# Designing a minibinder against a Ysc84 actin-binding domain-containing protein

The target is a Ysc84 actin-binding domain-containing protein from Caulobacter sp. Root655, possibly just one domain of it.

Target sequence: MEGKLPDEKIDRAVKTMESWATSWPCDGEIGAVFFTATVNLHATVNGVPLKFFGNAGGIFGLGGDKIGGVLFSDNILALFFNTKTFEYHGFPHYTGVVFFDDDFNVLGHFEGDGIGLAGGLGGGLGGWNWDG

Starting binder sequence: MSKYIMDRPSDEYIEKQVDELGEQVDEFVKFAKEEGDPFLEETAEFVKLAYKFLKRLYESRKKR

Folding the sequences together gives this model.
């Protein structure tokens, strides 16, 4: 999946993310065991509680962490209905999560901070849901 | 209730952390090759591509 991300799709994704101006507060948690991690995020968008859950493979530490920050997207309906995969990257005081559909179009991203889990890079499958 | 106000680290700090993460990726790739474990080698290929994405994302955001 991530092994099929050619340069042109990477460039398009980065360019799309630079255009987003709409955002919401968002928090969650990460749990990691060396080469795997779980990511949970929560945001209330226009009065609607949304929850993200994803499983990642990659390079991670051991432990859990709470994270808090901001969810960005100019098309929240696409983010909600079409998210299939995600990319995670983190280091002390900075966590990023980028959300993709099944064609690697970027639908939104999360930026935040946390404590405890120092560093990580990976990605996997995940999605957004209402009220769990 | 968790309330967290995001204070961004400096661009210099982020650049350093991204570079250090790249070194960890290189070390993991070497480790996976030395172990010969198929899952570790597959994970290493995936992580290299994820790092390429992160590097481009950071370079694009740094442009001012």
């Amino acid at each position: 999946m991530e092994g099929k991300l050619p340069d042109e799709k990477i460039d398009r994704a980065v360019k799309t993310m630079e255009s987003w101006a709409t955002s919401w507060p968002c928090d969650g948690e990460i749990g990691a065991v060396f080469f795997t991690a779980t990511v949970n995020l929560h945001a209330t968008v226009n009065g609607v509680p949304l929850k993200f859950f994803g499983n990642a493979g990659g390079i991670f530490g051991l432990g859990g962490d709470k994270i808090g920050g901001v969810l960005f997207s100019d098309n929240i309906l696409a983010l909600f209905f079409n998210t299939k995969t995600f990319e995670y990257h983190g280091f002390p005081h900075y966590t990023g999560v980028v959300f993709f559909d099944d064609d690697f179009n970027v639908l939104g991203h999360f930026e935040g901070d946390g404590i405890g889990l120092a560093g990580g890079l990976g990605g996997g499958l995940g999605g957004w849901n209402w009220d769990g | 209730m968790s309330k967290y106000i995001m204070d961004r680290p400096s661009d210099e700090y982020i650049e350093k952390q991204v570079d250090e993460l790249g070194e960890q990726v290189d070390e993991f790739v070497k480790f996976a090759k030395e172990e010969g474990d198929p899952f570790l080698e597959e994970t290493a290929e995936f992580v290299k591509l994820a790092y390429k994405f992160l590097k481009r994302l950071y370079e694009s955001r740094k442009k001012r």

All structures and binding changes here are computed rather than measured, reflecting how a prediction model judges each variant's interface.

## Tyr4 to Met and Leu49 to Asp

Binder Tyr4, in the N-terminal loop, rests on target Gly68, while Leu49 in helix 2 only grazes target Gly3 and Lys4. What happens when they become Met and Asp?

Result: Predicted affinity is essentially unchanged, and the starting design remains the current lead. Met4 keeps the Gly68 contact. Asp49 lies against target Gly3, Lys4 and Leu5 and hydrogen-bonds to the Lys4 backbone, but the pair brings no net benefit.

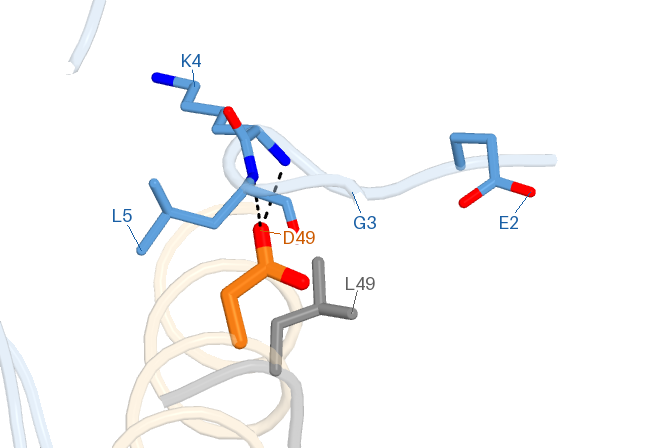
Leu49 to Asp beside target Glu2, Gly3, Lys4 and Leu5, with the old side chain gray, the new one orange and target residues blue. Dashes in these pictures mark polar contacts in a single prediction; the text counts only contacts that most of the models share.

## Ser60 to His

Near the end of helix 2, binder Ser60 hydrogen-bonds to target Glu18. How does the larger His fare here?

Result: The variant ranks about level with the current lead and is set aside. His60 packs against target Val14 and Glu18 without the hydrogen bond, so one modest interaction may simply substitute for another.

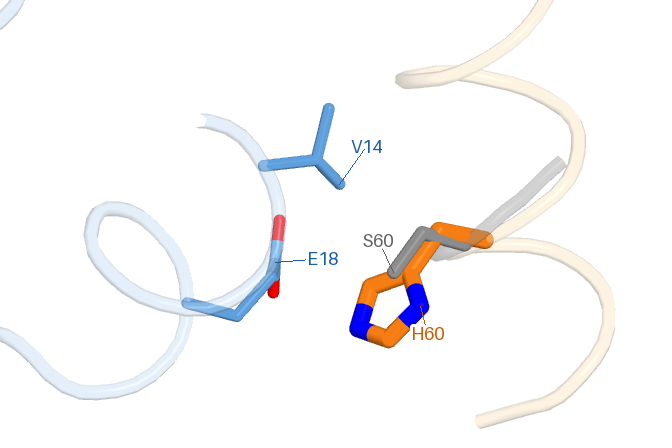
Ser60 to His, with target Val14 and Glu18.

## Val25 to Ile

Binder Val25 in helix 1 makes only glancing contact with target Ile59 and Leu121. Does the extra carbon of Ile matter?

Result: Predicted binding holds steady, so Val stays. Ile25 still only brushes those target residues, apparently adding too little reach to pack firmly.

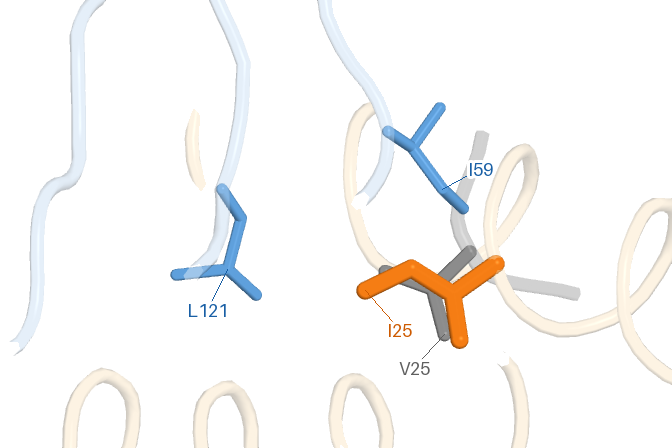
Val25 to Ile, with target Ile59 and Leu121.

## Phe53 to Leu

Binder Phe53 in helix 2 sits against target Ile10, Glu87, Val98 and Phe100. What does replacing its ring with Leu do?

Result: Predicted affinity rises sharply, and this variant becomes the current lead. Leu53 keeps target Glu87 and Val98, and the binder shifts its pose. Binder Met1 and Ile5 now reach target Tyr94, while some contacts go, including that of binder Leu40 with target Phe35. The ring may have been too bulky, with the smaller hydrophobic side chain letting the helix settle better.

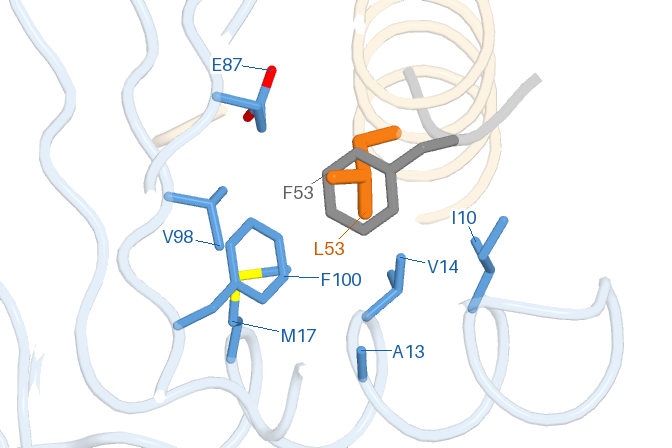
Phe53 to Leu, among target residues including Ile10, Glu87, Val98 and Phe100.

## Ser60 to Ala

In the shifted pose, binder Ser60 only skims target Val14 and Glu18. What follows if it becomes Ala?

Result: Predicted binding is stronger, and Ala60 joins the current lead. It packs on target Glu18. Elsewhere, binder Pro9, Ile14 and Leu21 gain target His93, Tyr94 and Phe91 respectively, while binder Met1 lets go. Ala favors helices more than Ser does, and the hydroxyl had no steady target partner, which may explain the gain.

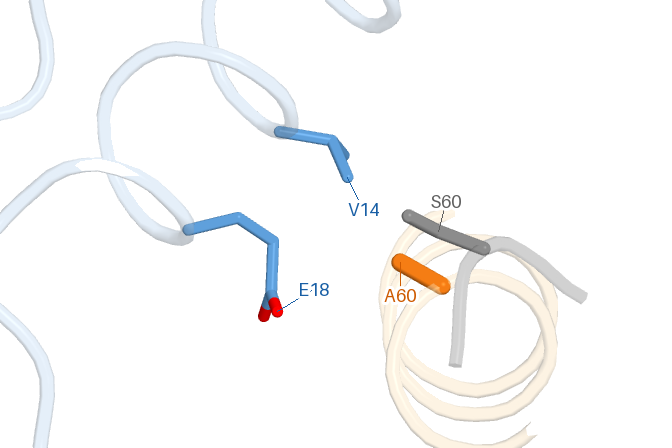
Ser60 to Ala, with target Val14 and Glu18.

## Leu49 to Phe and Leu57 to Ile

In helix 2, binder Leu49 now touches target Leu5, Ile10 and Phe100, and binder Leu57 touches target Val14 and Met17. How do Phe49 and Ile57 perform together?

Result: The pair ranks far worse and is dropped. Phe49 adds target Glu87, Ile57 loses target Val14, and the newly gained contacts of binder Pro9, Ile14 and Leu21 disappear. A bulky ring or a side chain branched near the backbone could disturb how the helix sits, but the blame cannot be divided.

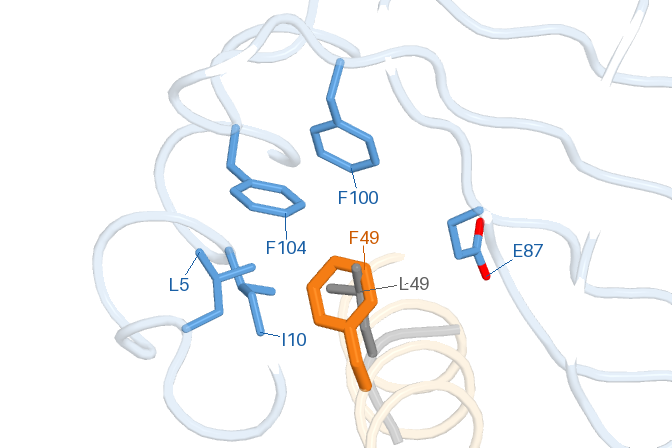
Leu49 to Phe, with target Leu5, Ile10, Glu87, Phe100 and Phe104.

## Phe46 to Arg

Binder Phe46 in helix 2 lies on target Phe104, Gly123 and Gly124. What is the effect of a long, charged Arg?

Result: This replacement is expected to hurt, so Phe stays. Arg46 touches target Gly57 and hydrogen-bonds to the Gly123 backbone, but gives up the ring's packing. Glycines leave a strand's backbone exposed, and a flat ring probably covers that surface better than a flexible chain.

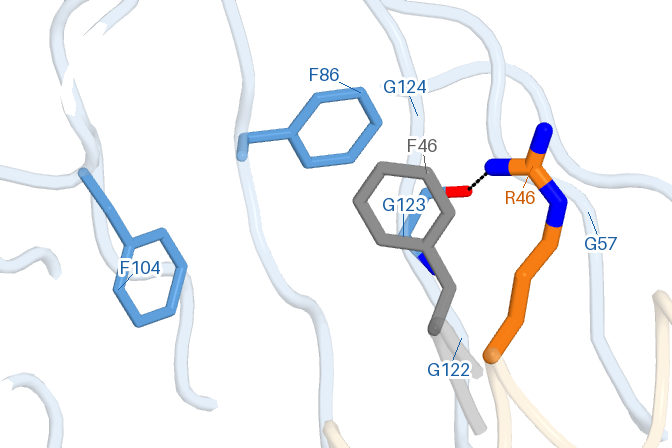
Phe46 to Arg, near target Gly57, Phe104 and Gly122 to Gly124.

## Glu45 to Gln

Binder Glu45 in helix 2 leans on target Met1. Does switching to uncharged Gln make a difference?

Result: The ranking hardly moves, and Glu is retained. Gln45 touches target Glu2 as well as Met1. The charge seems unimportant at this contact with the target's N-terminus.

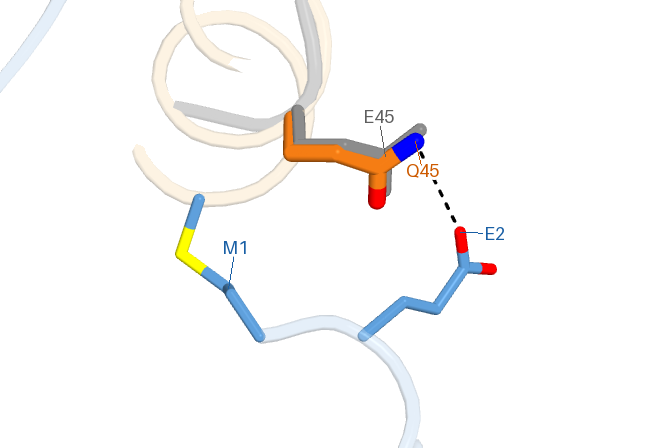
Glu45 to Gln, with target Met1 and Glu2.

## Leu49 to Met

Binder Leu49 packs against target Leu5, Ile10 and Phe100. How does the longer, unbranched Met compare?

Result: Predicted affinity falls, so the current lead keeps Leu. Met49 reaches target Met1, Glu87 and Phe104 but leaves Ile10. Binder Phe46 also loses target Phe104, and binder Leu53 loses target Val98. The wider reach seems to come at the expense of its neighbors' packing.

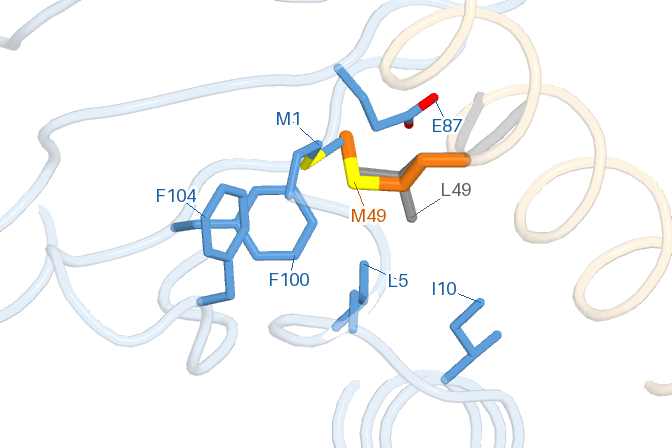
Leu49 to Met, with target Met1, Leu5, Ile10, Glu87, Phe100 and Phe104.

## Tyr13 to His

In helix 1, binder Tyr13 packs on target Phe91 and hydrogen-bonds to the backbone of target Pro92. What happens with the smaller ring of His?

Result: Predicted binding is much weaker, and the variant is discarded. His13 finds no lasting target contact, and binder Arg56 loses its salt bridge to target Asp7. His is probably too short to provide both the aromatic packing and the hydrogen bond.

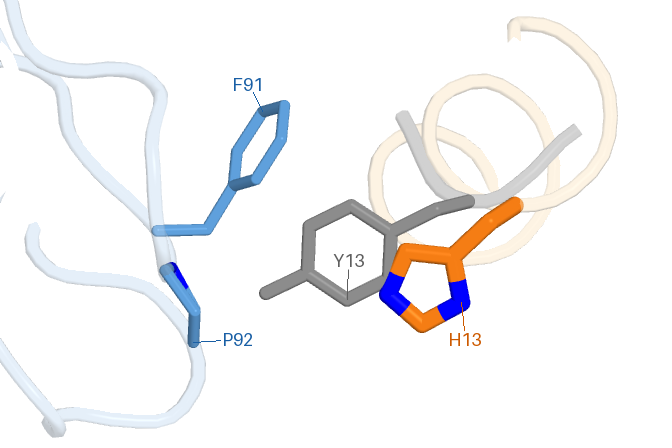
Tyr13 to His, with target Phe91 and Pro92.

## Pro9 to Phe and Lys52 to Arg

Binder Pro9, in the N-terminal loop, touches target His93. Binder Lys52 in helix 2 forms a salt bridge with target Asp7 and packs on Ile10. What do Phe9 and Arg52 do together?

Result: The variant ranks better, and both replacements enter the current lead. Phe9 spans target His93 and Tyr94. Arg52 keeps the Lys contacts and adds a hydrogen bond to the backbone of target Leu5. Binder Lys3 also gains target Trp20 and Phe72, and the binder Ile5 backbone bonds to target Glu111, though a few packing contacts elsewhere go. Added aromatic packing and Arg's extra hydrogen-bond donors could each contribute, but neither is tested alone.

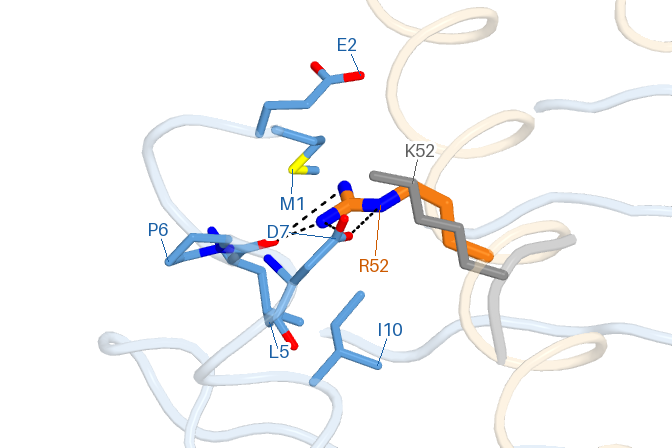
Lys52 to Arg, near target Leu5, Pro6, Asp7 and Ile10.

## Gln17 to Pro

Binder Gln17, within helix 1, rests on target Phe91. How does the design respond to Pro?

Result: Predicted affinity falls steeply, so Gln stays. Pro17 has no stable contact with the target, and binder Ile5 and Leu57 lose target Tyr94 and His109 respectively. Proline lacks the backbone hydrogen a helix needs, so it may distort helix 1 as well as removing the Phe91 contact.

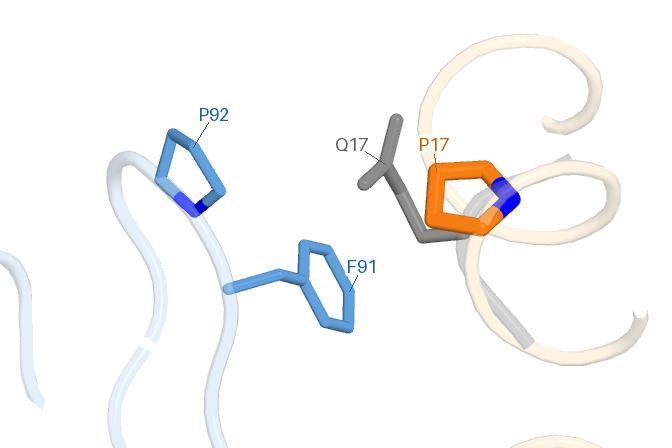
Gln17 to Pro, with target Phe91 and Pro92.

## Leu57 to Lys

Binder Leu57 now packs against target Val14 and His109. What does a positively charged Lys do here?

Result: Predicted binding is weaker, and Lys is not adopted. Lys57 keeps target Val14, hydrogen-bonds to His89 and Tyr94, and forms a salt bridge with Glu111. However, the backbones of binder Ile5 and Met6 lose their hydrogen bonds to that same glutamate. Lys may be competing with the binder's own loop for a partner.

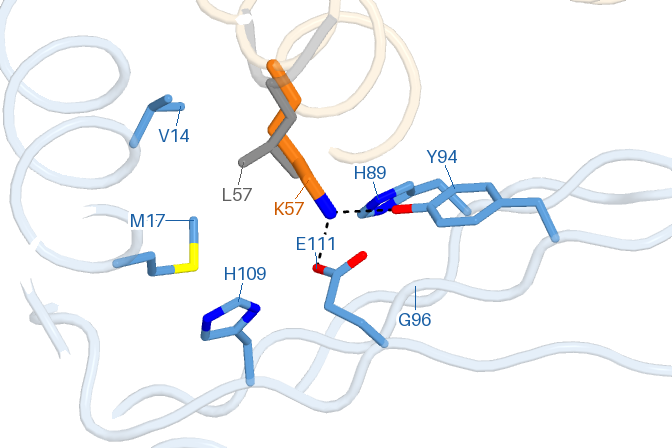
Leu57 to Lys, among target residues including Val14, His89, Tyr94, His109 and Glu111.

## Met6 to Asn

In the N-terminal loop, binder Met6 packs on target Tyr94 while its backbone hydrogen-bonds to target Glu111. How does the short, polar Asn fare?

Result: The variant ranks worse and is left behind. Asn6 makes no steady target contact, and the loop rearranges: binder Lys3 loses target Trp20 and Phe72, and binder Ile5 loses its bond to target Glu111. Met's nonpolar packing probably helps hold the loop in place.

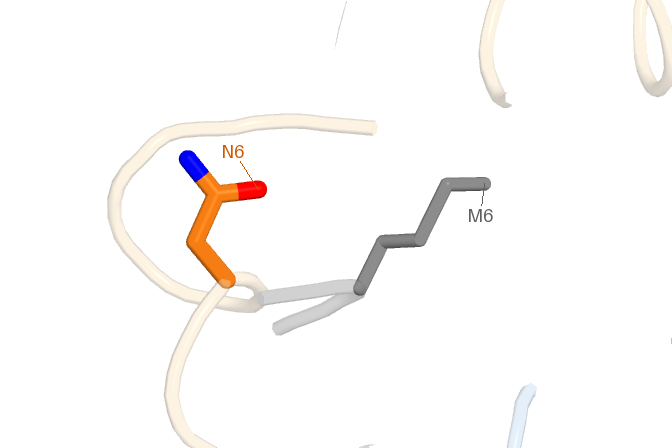
Met6 to Asn, with the old binder laid onto the new pose and no target residue close enough to draw.

## Phe46 to Tyr

Binder Phe46 now covers target Met1 and Gly122 to Gly124. Does adding a hydroxyl to make Tyr change anything?

Result: There is no real change in predicted affinity, and Phe remains. Tyr46 touches the same target residues. Together with the Arg variant, this suggests that the flat ring is what counts.

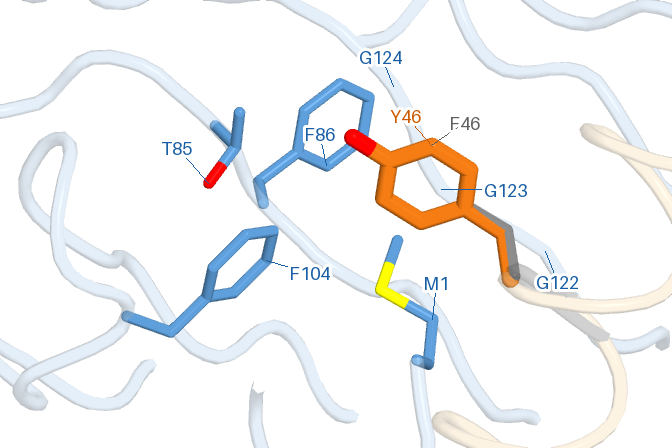
Phe46 to Tyr, near target Met1, Phe104 and Gly122 to Gly124.

## Leu57 to Gln

Binder Leu57 still rests on target Val14 and His109. What about Gln, which is polar but uncharged?

Result: The variant roughly ties with the current lead, which keeps Leu. Gln57 only brushes nearby target residues, including Val14, His109 and Glu111, and binder Arg61 takes over from Arg64 in a salt bridge with target Glu18. Tight hydrophobic packing seems optional here, and unlike Lys, Gln leaves the loop's bonds to target Glu111 intact.

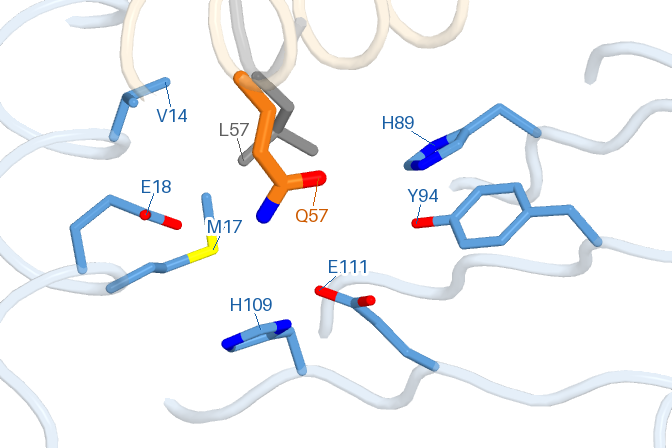
Leu57 to Gln, among target residues including Val14, Glu18, His109 and Glu111.

## Met6 to Arg

Binder Met6 contacts target Tyr94 through packing and target Glu111 through its backbone. What happens with the long, positive Arg?

Result: Arg is expected to hurt binding and is not kept. Despite the nearby glutamate, Arg6 holds no steady target contact, and binder Lys3 and Tyr4 both leave target Phe72. As with Asn, the loop seems to miss Met's nonpolar packing, and length alone does not replace it.

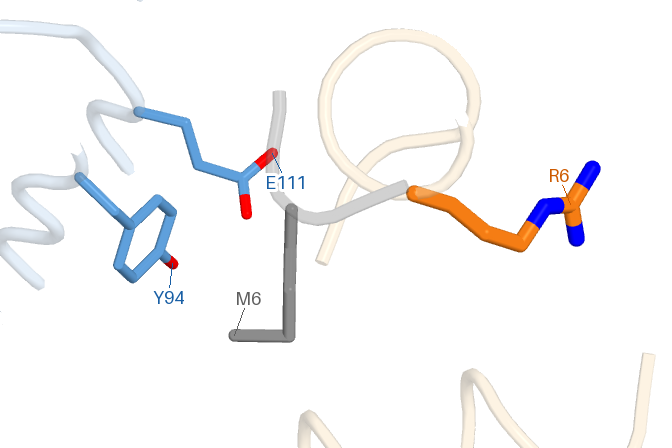
Met6 to Arg, with target Tyr94 and Glu111.

## Met6 to Ala and Leu54 to Phe

Binder Met6 touches target Tyr94 and Glu111, and binder Leu54 in helix 2 packs on target His89. How does a smaller Ala6 combine with a larger Phe54?

Result: Predicted affinity drops a long way, and neither replacement is carried forward. Ala6 loses its hold on the target, and binder Ile5 loses its bond to target Glu111. Phe54 keeps target His89 and adds Phe91. The loop's losses resemble those in the other Met6 variants, but the effect of Phe54 itself is unknown.

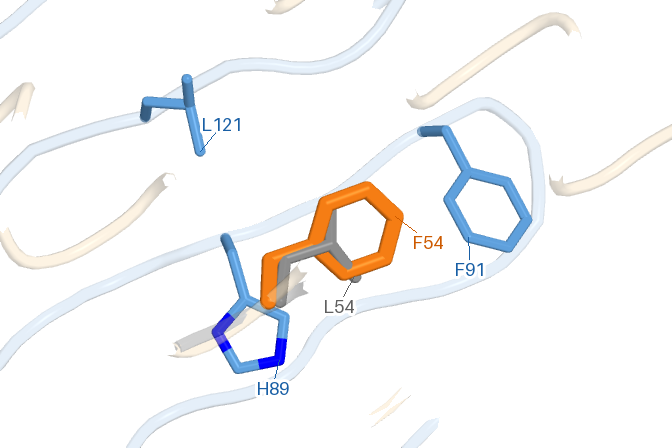
Leu54 to Phe, with target His89, Phe91 and Leu121.

## Ile5 to Leu

Binder Ile5, in the N-terminal loop, packs on target Tyr94, Glu111 and Gly112, with a backbone hydrogen bond to Glu111. How does its isomer Leu compare?

Result: Predicted binding is about the same, so Ile stays. The new Leu preserves these contacts and also touches target Asp113. Either nonpolar shape appears to fit.

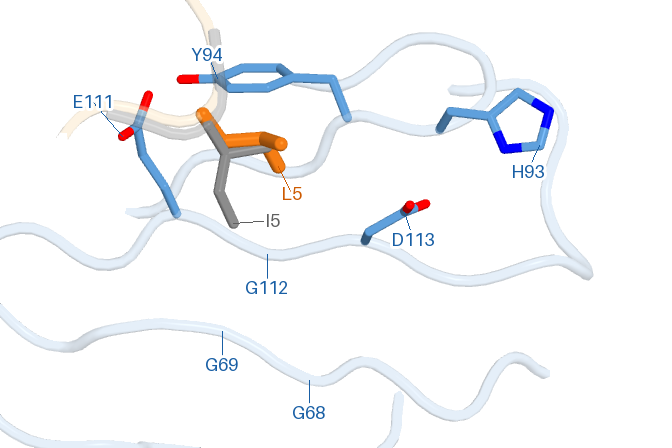
Ile5 to Leu, near target Tyr94, Glu111, Gly112 and Asp113.

## The final design

The best design carries Phe53 to Leu, Ser60 to Ala, Pro9 to Phe and Lys52 to Arg. It ranks far better than the start, and its interface is predicted with confidence.

Final binder sequence: MSKYIMDRFSDEYIEKQVDELGEQVDEFVKFAKEEGDPFLEETAEFVKLAYRLLKRLYEARKKR

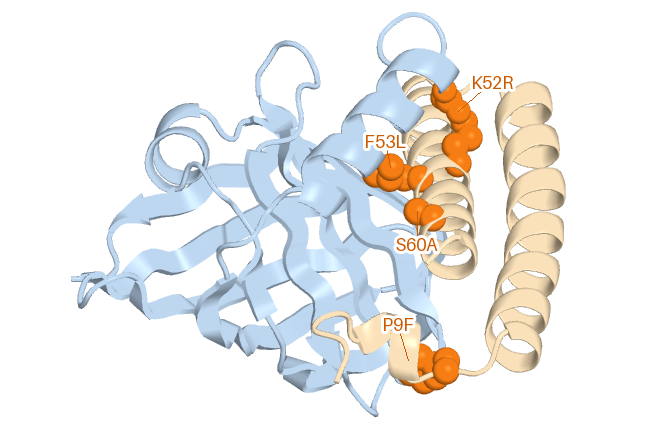
The final complex, with the target pale blue, the binder pale orange and side chains that differ from the start as orange spheres.

## What this target wants from a binder

Along binder helix 2, the predictions favor medium-sized hydrophobic side chains near target Val98 and Phe100: Leu rather than Phe at 53 and, in the resulting pose, Leu rather than Met at 49. They prefer an aromatic ring at 46, over target Gly122 to Gly124, and Ala over Ser at 60. Binder Arg52 and Arg56 supply positive charge beside target Asp7 and Asp11.

In helix 1, they favor Tyr13 for packing on target Phe91 and bonding to the Pro92 backbone, with Gln17 alongside. In the N-terminal loop, they favor Met6 and either Ile or Leu at 5, packed on target Tyr94 with their backbones bonded to target Glu111. Binder Phe9 covers target His93 and Tyr94, although its benefit is seen only together with Arg52.

The predictions argue against Asn or Arg at binder position 6, His at 13, Pro at 17, Arg at 46 and Lys at 57. New contacts are not enough in themselves when they displace those that neighboring binder residues already make.